An isoleucine on one of the target's helices sat at the heart of this site, ringed by aromatic and aliphatic side chains from a nanobody. The target was a polymerase beta nucleotidyltransferase domain-containing protein. Every structure and outcome that follows was computed, and none was measured at the bench.

The target sequence was: MCFPRTSWPCGRRCRSSECTEMRRGELYRLARQVAEVLKDDYHVKRVFLIGSVAKGRIHDGSDIDIVVEGLAPELYIRALAQIYDILPPGVELNLIPFEDAFESLREKTLREGIVLYGGTPGRN

The starting nanobody, our binder, was: QLQLVESGGGLVQAGGSLRLSCTASGSIDLEGWFRQGPGKEREFVAYINVRTGATYYADSVKGRFTISRDNAKNTLYLQMNSLKSEDTAVYYCAATRTYYSSYLVWGKGTRVTVSS

Modelled complex:
Amino acid sequence: MCFPRTSWPCGRRCRSSECTEMRRGELYRLARQVAEVLKDDYHVKRVFLIGSVAKGRIHDGSDIDIVVEGLAPELYIRALAQIYDILPPGVELNLIPFEDAFESLREKTLREGIVLYGGTPGRN
Amino acid sequence: QLQLVESGGGLVQAGGSLRLSCTASGSIDLEGWFRQGPGKEREFVAYINVRTGATYYADSVKGRFTISRDNAKNTLYLQMNSLKSEDTAVYYCAATRTYYSSYLVWGKGTRVTVSS
């Protein structure tokens, strides 16, 4: 039993191109679920997916990289723990506050990130 | 790899006190305590932002529990006062290596039993 929910080695490695495509789809769906938690329970402003899952270039060690704008600092560890409760064993995720990220990461997020919640700035 | 080792759990009478410790093997930016009672889901207890010193508590423990950190020893503490039977749980330390590129590492837990 993988208890408590952790990064214990309960996950499966992809051994084929079909498995890789299914894993990419799984990681993307999980990222959308994470965005819903951040929206519904933490009332954040925007949620971005970045990194290899956003670009479609995943490998066995790929993480889900989420940049979140508007997550109150006092809620960060609660949000992180709740998110890891919904992830299958072996799936890893980085939760990055936009406000605390280095300028290069903020620029990369705005340039390359997929907006999972909050829409495109400047649109009605 | 970052490792967290909890200690200080045990049996204590209601109204009593315990101090839990969590020693980390590497650098961390955020560190806190969660607990899981019998038949319950894991819940947040308290955490500290190591960089700023800011502390945060669940409503159920405010005024009774105090989180603190000895940065020289890389050790997190949870002082638990006025313990109730509802505080009976396995207490887990959790930490992240960096705030903005985080992955939670969990300790194995230390059991606290509060008898009436």

Numbering ran sequentially along each chain, with no antibody scheme. That isoleucine was target I77, and binder F34, F44, Y47 and L104 surrounded it. The binder's third variable loop, CDR3, reached across to a target strand running from E92 to P97. Each round edited the best design so far, which we will call the template.

Round one changed Y to W at position 103, and predicted binding was weaker. In CDR3, the tyrosine had rested against target E92. With tryptophan, the binder could not be placed reliably, so a poor fit for the larger ring was only a possible explanation.

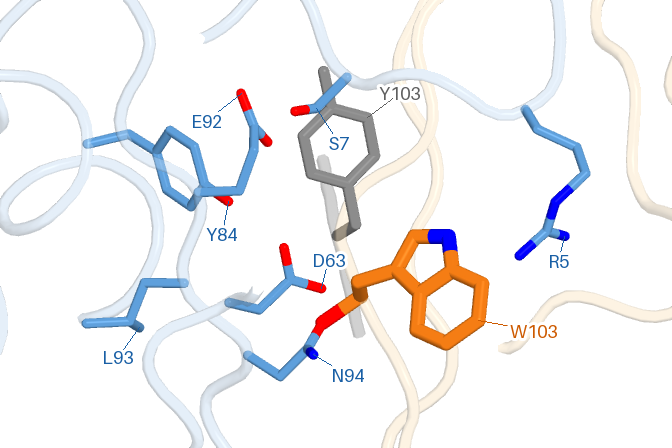
Y to W at position 103 is shown near target Y84, E92 and N94, with the old side chain gray, the new one orange and target residues blue. Throughout, dashed lines are the polar contacts of just the one model drawn; some don't hold up in repeat predictions, and the text doesn't count them.

Round two combined Y to R at position 103 with L to I at position 104, and came out behind in the prediction. Binder Y103 had met target E92, while its neighbor L104 had nestled against target I77, L80 and A81. The variant had no dependable bound arrangement, and the blame could not be divided between the edits.

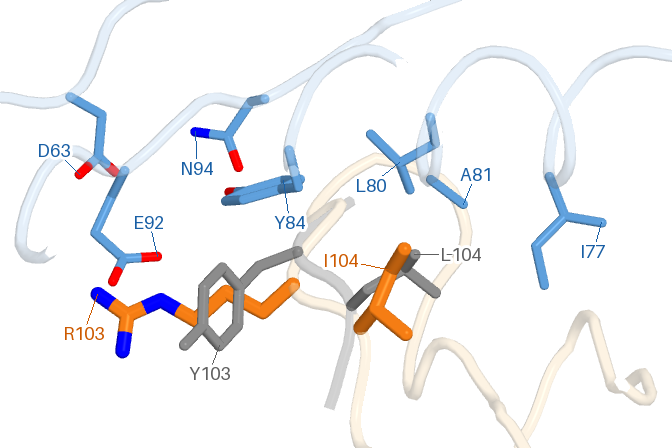
Y to R at position 103 and L to I at position 104 appear with target I77, L80, A81 and E92.

With S to R at position 102 and L to N at position 104, round three was predicted to bind worse. The serine had only grazed target Y84, L93 and N94. Putting a polar amide where leucine had covered target I77, L80 and A81 plausibly cost hydrophobic packing, but the modelled complex was too uncertain to tell. The starting design remained the template.

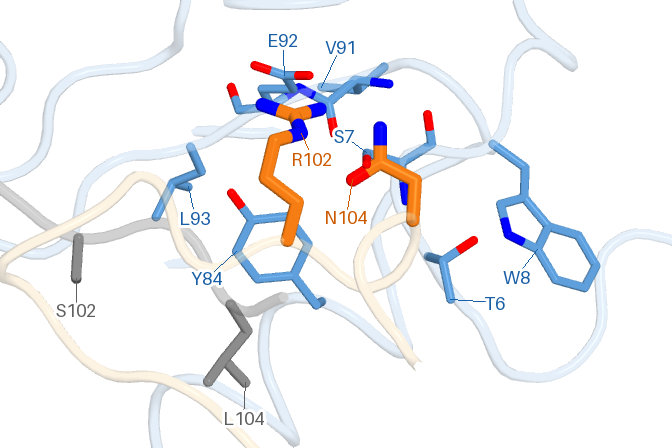
S to R at position 102 and L to N at position 104 are overlaid on the earlier pose, near target Y84, E92 and L93.

Round four paired R to I at position 51 with Y to R at position 103, and predicted affinity was much higher. Binder position 51, in CDR2, had no lasting contact with the target before or after. Binder R103 kept the packing against target E92, added a salt bridge to it, and lay against target Y84. Arginine can offer charge to a carboxylate and a flat surface to a ring, which made it an attractive explanation. Still, it was never tested alone, and it had been in a losing pair in round two. Both edits entered the template.

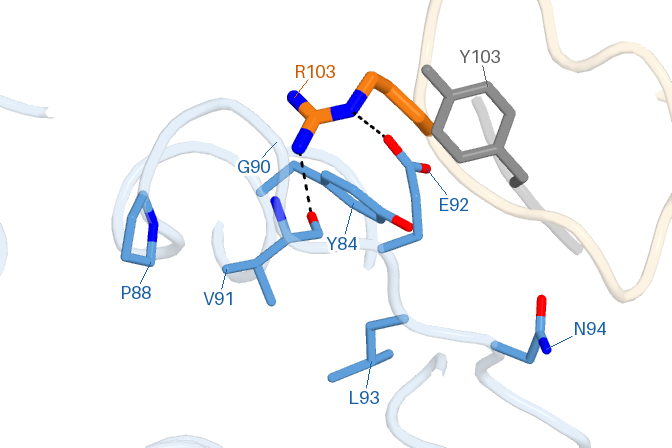
Y to R at position 103 is shown with target Y84, V91, E92 and L93.

In round five, Y to Q at position 47 and Y to N at position 99 left predicted binding far weaker. Binder Y47, at the approach to CDR2, had hydrogen-bonded to the backbone of target P73 and leaned on target E74 and I77. Glutamine still touched I77 and found other backbone bonds. Binder N99, however, replaced neither the tyrosine's packing against target Y76, P97 and D100 nor its hydrogen bond to D100, perhaps the costlier loss. Binder R103 also slipped off target Y84.

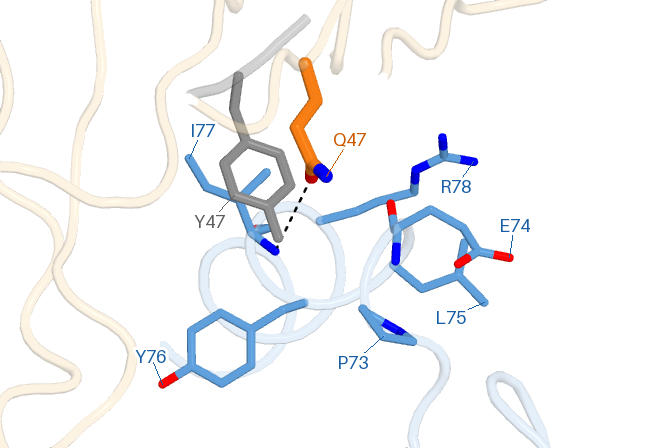
Y to Q at position 47 appears beside target P73, E74 and I77.

Round six, I to A at position 28 with E to W at position 31, came out ahead in the prediction. Neither position, in the binder's CDR1 region, engaged the target steadily in either form. Elsewhere, binder Y100 gained a hydrogen bond to the backbone of target D100. An indirect effect on loop shape was possible, though the contacts did not establish one. Both edits were carried forward.

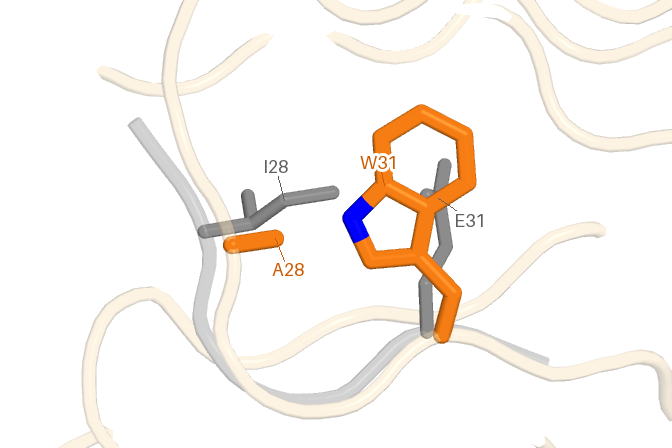
I to A at position 28 and E to W at position 31 are shown, with no target residue near enough to draw.

Round seven brought Y to R at position 56 and Y to L at position 99, and was predicted to bind much worse. Binder Y56, just past CDR2, had covered target P73 and E74, while binder Y99 had combined packing and hydrogen bonding around target Y76, P97 and D100. Without these rings, no trustworthy placement emerged, suggesting that at least one helped seat the binder.

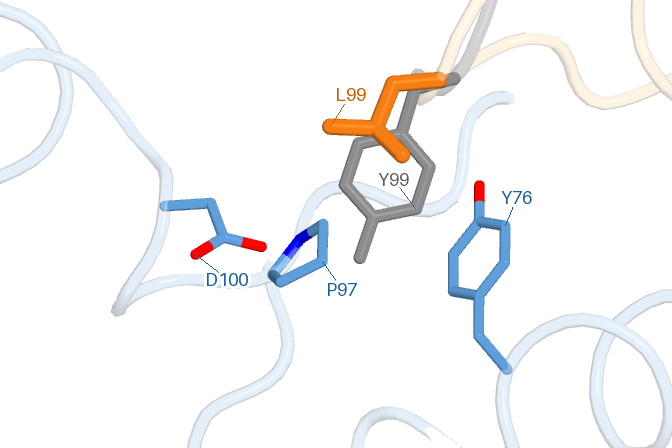
Y to L at position 99 is shown with target Y76, P97 and D100.

For round eight, the edits were Y to H at position 47 and Y to L at position 100, and predicted affinity was far lower. The shorter histidine stayed against target E74 and I77 but lacked the bond to the P73 backbone. Leucine gave up the tyrosine's hold on target I96, P97 and the D100 backbone. Binder Y56 also left target P73, and binder Y99 lost its bond to target D100, so the damage seemed to spread beyond the edited positions.

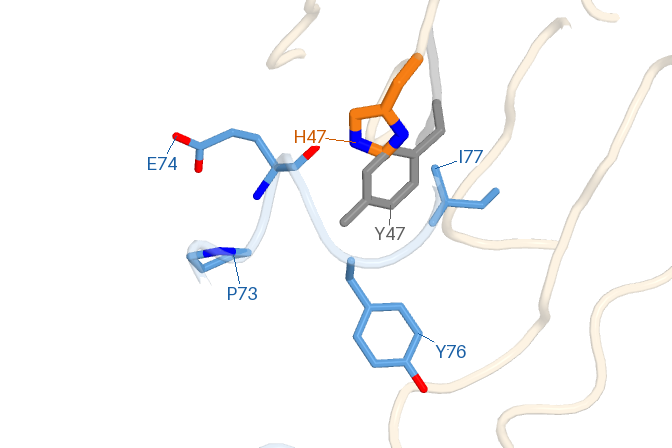
Y to H at position 47 appears with target P73, E74, Y76 and I77.

Round nine changed only Y to G at position 47, an edit predicted to be harmful. Having no side chain, glycine lost the packing on target E74 and I77 and the bond to target P73. Binder Y56 traded target P73 for contact with L75 and a hydrogen bond to R78, which apparently did not make up for the missing ring.

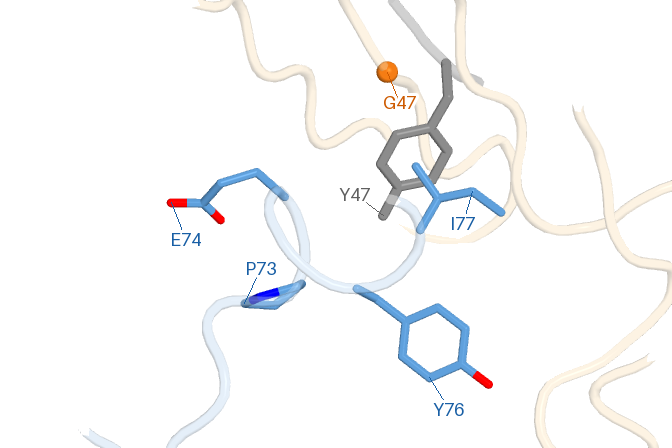
Y to G at position 47 is shown facing target P73, E74, Y76 and I77.

Round ten joined Y to K at position 56 with S to L at position 101, and fell far behind in the prediction. Lysine touched target E74 but formed no salt bridge, and the contact with target P73 was gone. Binder position 101 merely brushed target N94 either way. Binder F44 also lost target I77, and binder Y100 its bond to target D100. The lost ring looked the likelier cause, though neither edit was isolated.

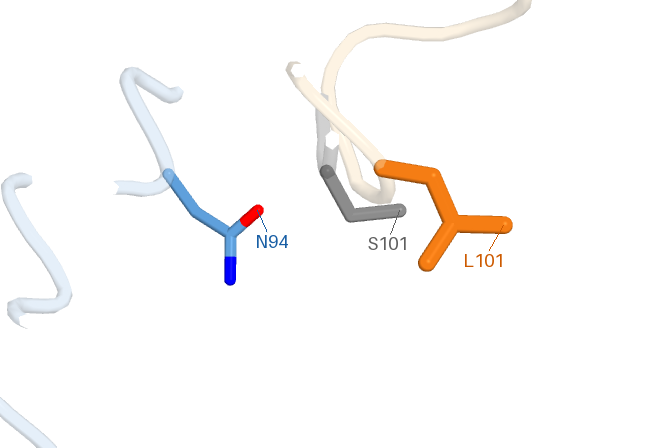
S to L at position 101 appears beside target N94.

In round eleven, Y to W at position 47 and Y to T at position 99 gave much weaker predicted binding. Tryptophan preserved the packing on target E74 and I77 and bonded to the backbone of E74 in place of P73. Threonine only skimmed target Y76 and L95, and was probably too short to stand in for tyrosine. New contacts from binder Y100 to target A101 and F102 did not rescue the pair.

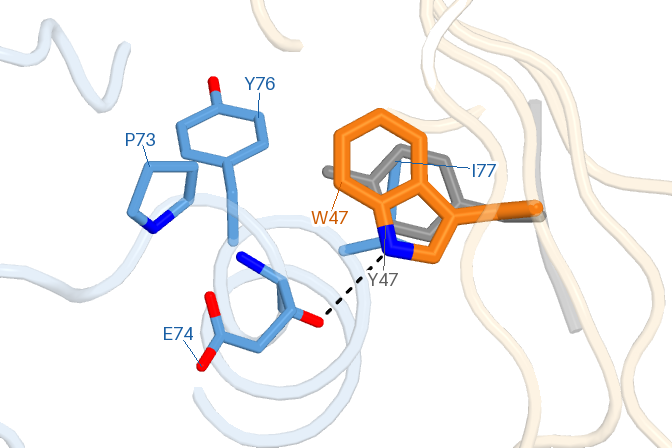
Y to W at position 47 is shown with target P73, E74, Y76 and I77.

Round twelve changed Y to R at position 100, and predicted affinity was essentially unchanged. Arginine abandoned target I96, P97 and the D100 backbone for a glancing touch on target N94, and binder Y99 lost its hydrogen bond to target D100. The contacts did not explain why this cost so little. The template kept its tyrosine.

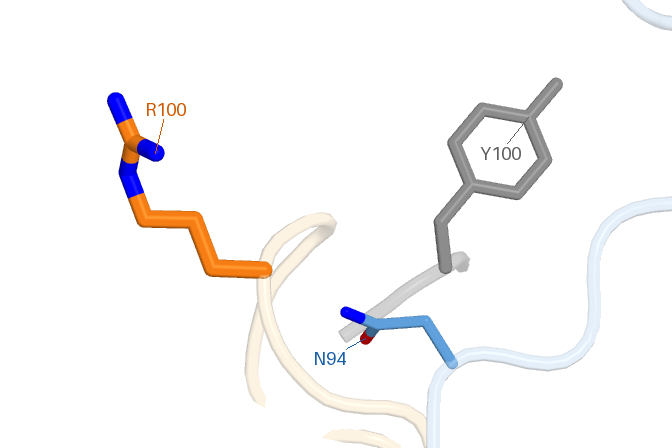
Y to R at position 100 appears near target N94, with the old binder overlaid on the new pose.

Round thirteen, T to N at position 98, was predicted to bind far better. Neither residue held on to the target, but the surrounding CDR3 engaged differently. Binder T96 now met target L80, and the backbone of binder Y100 hydrogen-bonded to target N94. Binder Y47 gained packing on target Y76 while losing its bond to P73, and binder Y99 and Y100 lost their bonds to target D100. Asparagine allows backbone turns that branched threonine disfavors, so it may have let the loop settle along the target strand. This variant became the template.

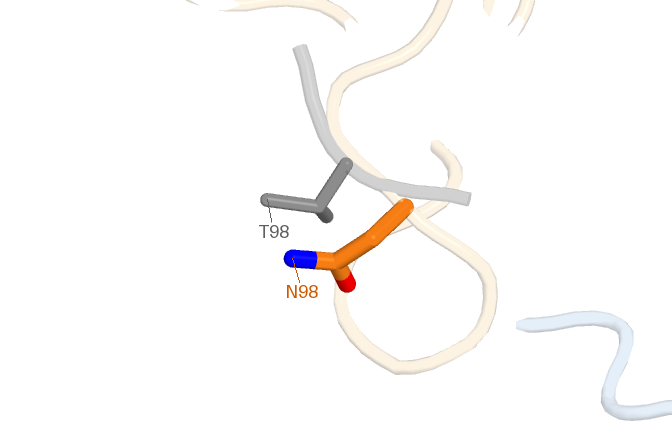
T to N at position 98 is shown, with no target residue close enough to include.

Round fourteen changed S to T at position 102, and predicted binding was much weaker. In this template, the serine lay against target L80 and hydrogen-bonded with target N94 and L95. Threonine kept those contacts and even added a bond to the backbone of target L93. But binder Y100 lost its bond to target N94, and binder Y47 returned from target Y76 to P73. The extra methyl may have nudged the loop out of its favored arrangement.

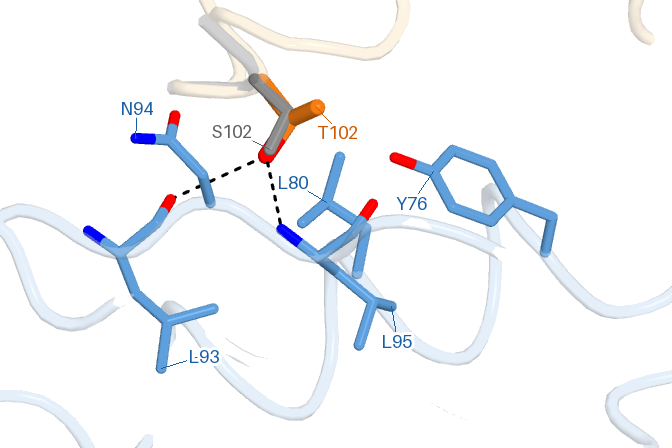
S to T at position 102 appears among target L80, L93, N94 and L95.

Y to L at position 100, alone in round fifteen, was predicted to be very harmful. The tyrosine had by now been lying against target I96, F102 and L105, with hydrogen bonds to target N94 and the F102 backbone. Leucine scarcely reached N94, while binder T96 came off target L80 and binder Y99 off target Y76. Since arginine had been tolerated on an earlier template, the ring's value probably depended on the loop's arrangement, or leucine was an especially poor substitute.

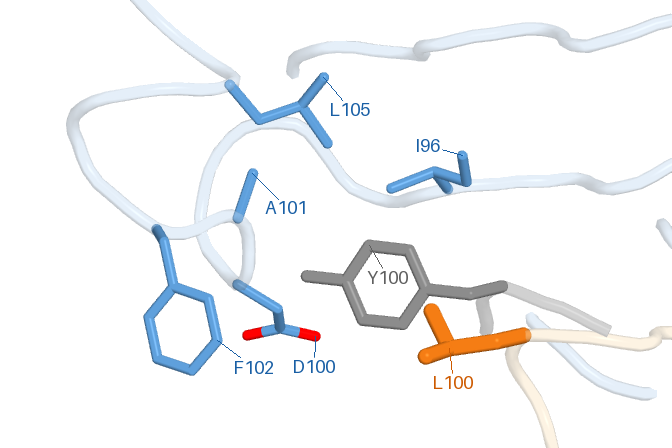
Y to L at position 100 is shown with target I96, F102 and L105.

Round sixteen changed S to L at position 102 and came out far behind in the prediction. Leucine reached target L80, I83 and L93 and paired backbones with L93, but surrendered the bonds to target N94 and L95. Binder Y47, T96 and Y99 lost packing on target Y76, L80 and D100, respectively. As with threonine, added bulk seemed to buy local contact at the expense of the wider fit.

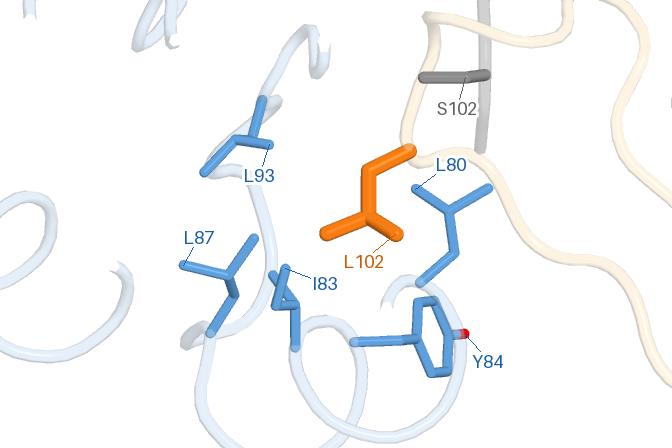
S to L at position 102 appears with target L80, I83 and L93, with the old binder overlaid on the new pose.

The best design overall was the template from round thirteen, predicted to bind far better than the start. It carried I to A at position 28, E to W at position 31, R to I at position 51, T to N at position 98 and Y to R at position 103.

Its sequence was: QLQLVESGGGLVQAGGSLRLSCTASGSADLWGWFRQGPGKEREFVAYINVITGATYYADSVKGRFTISRDNAKNTLYLQMNSLKSEDTAVYYCAATRNYYSSRLVWGKGTRVTVSS

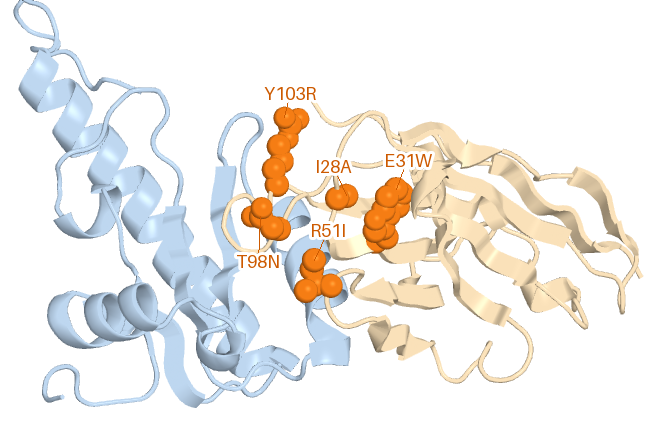
The whole final complex is shown with the target pale blue, the binder pale orange and the side chains that differ from the start as orange spheres.

So what did this target want? The predictions favored a hydrophobic cover over target I77, L80 and A81, supplied by binder F34, F44, L104 and W106, although none was edited alone. At the acidic edge, the best design placed binder R42 against target D85 and binder R103 against target E92. Tyrosines were favored at binder positions 47, 56 and 99, around target P73 to I77, with the evidence for 56 and 99 coming only from paired edits.

Along the target strand, the predictions favored binder N98, which made no steady contact itself, together with tyrosine at 100 and a small serine at 102. They argued against enlarging that serine, putting leucine at 100 or tryptophan at 103, and stripping the ring from 47, and every pair that replaced binder Y56, Y99 or L104 fell behind. Above all, they seemed to favor a well-seated loop over an extra contact at any one position.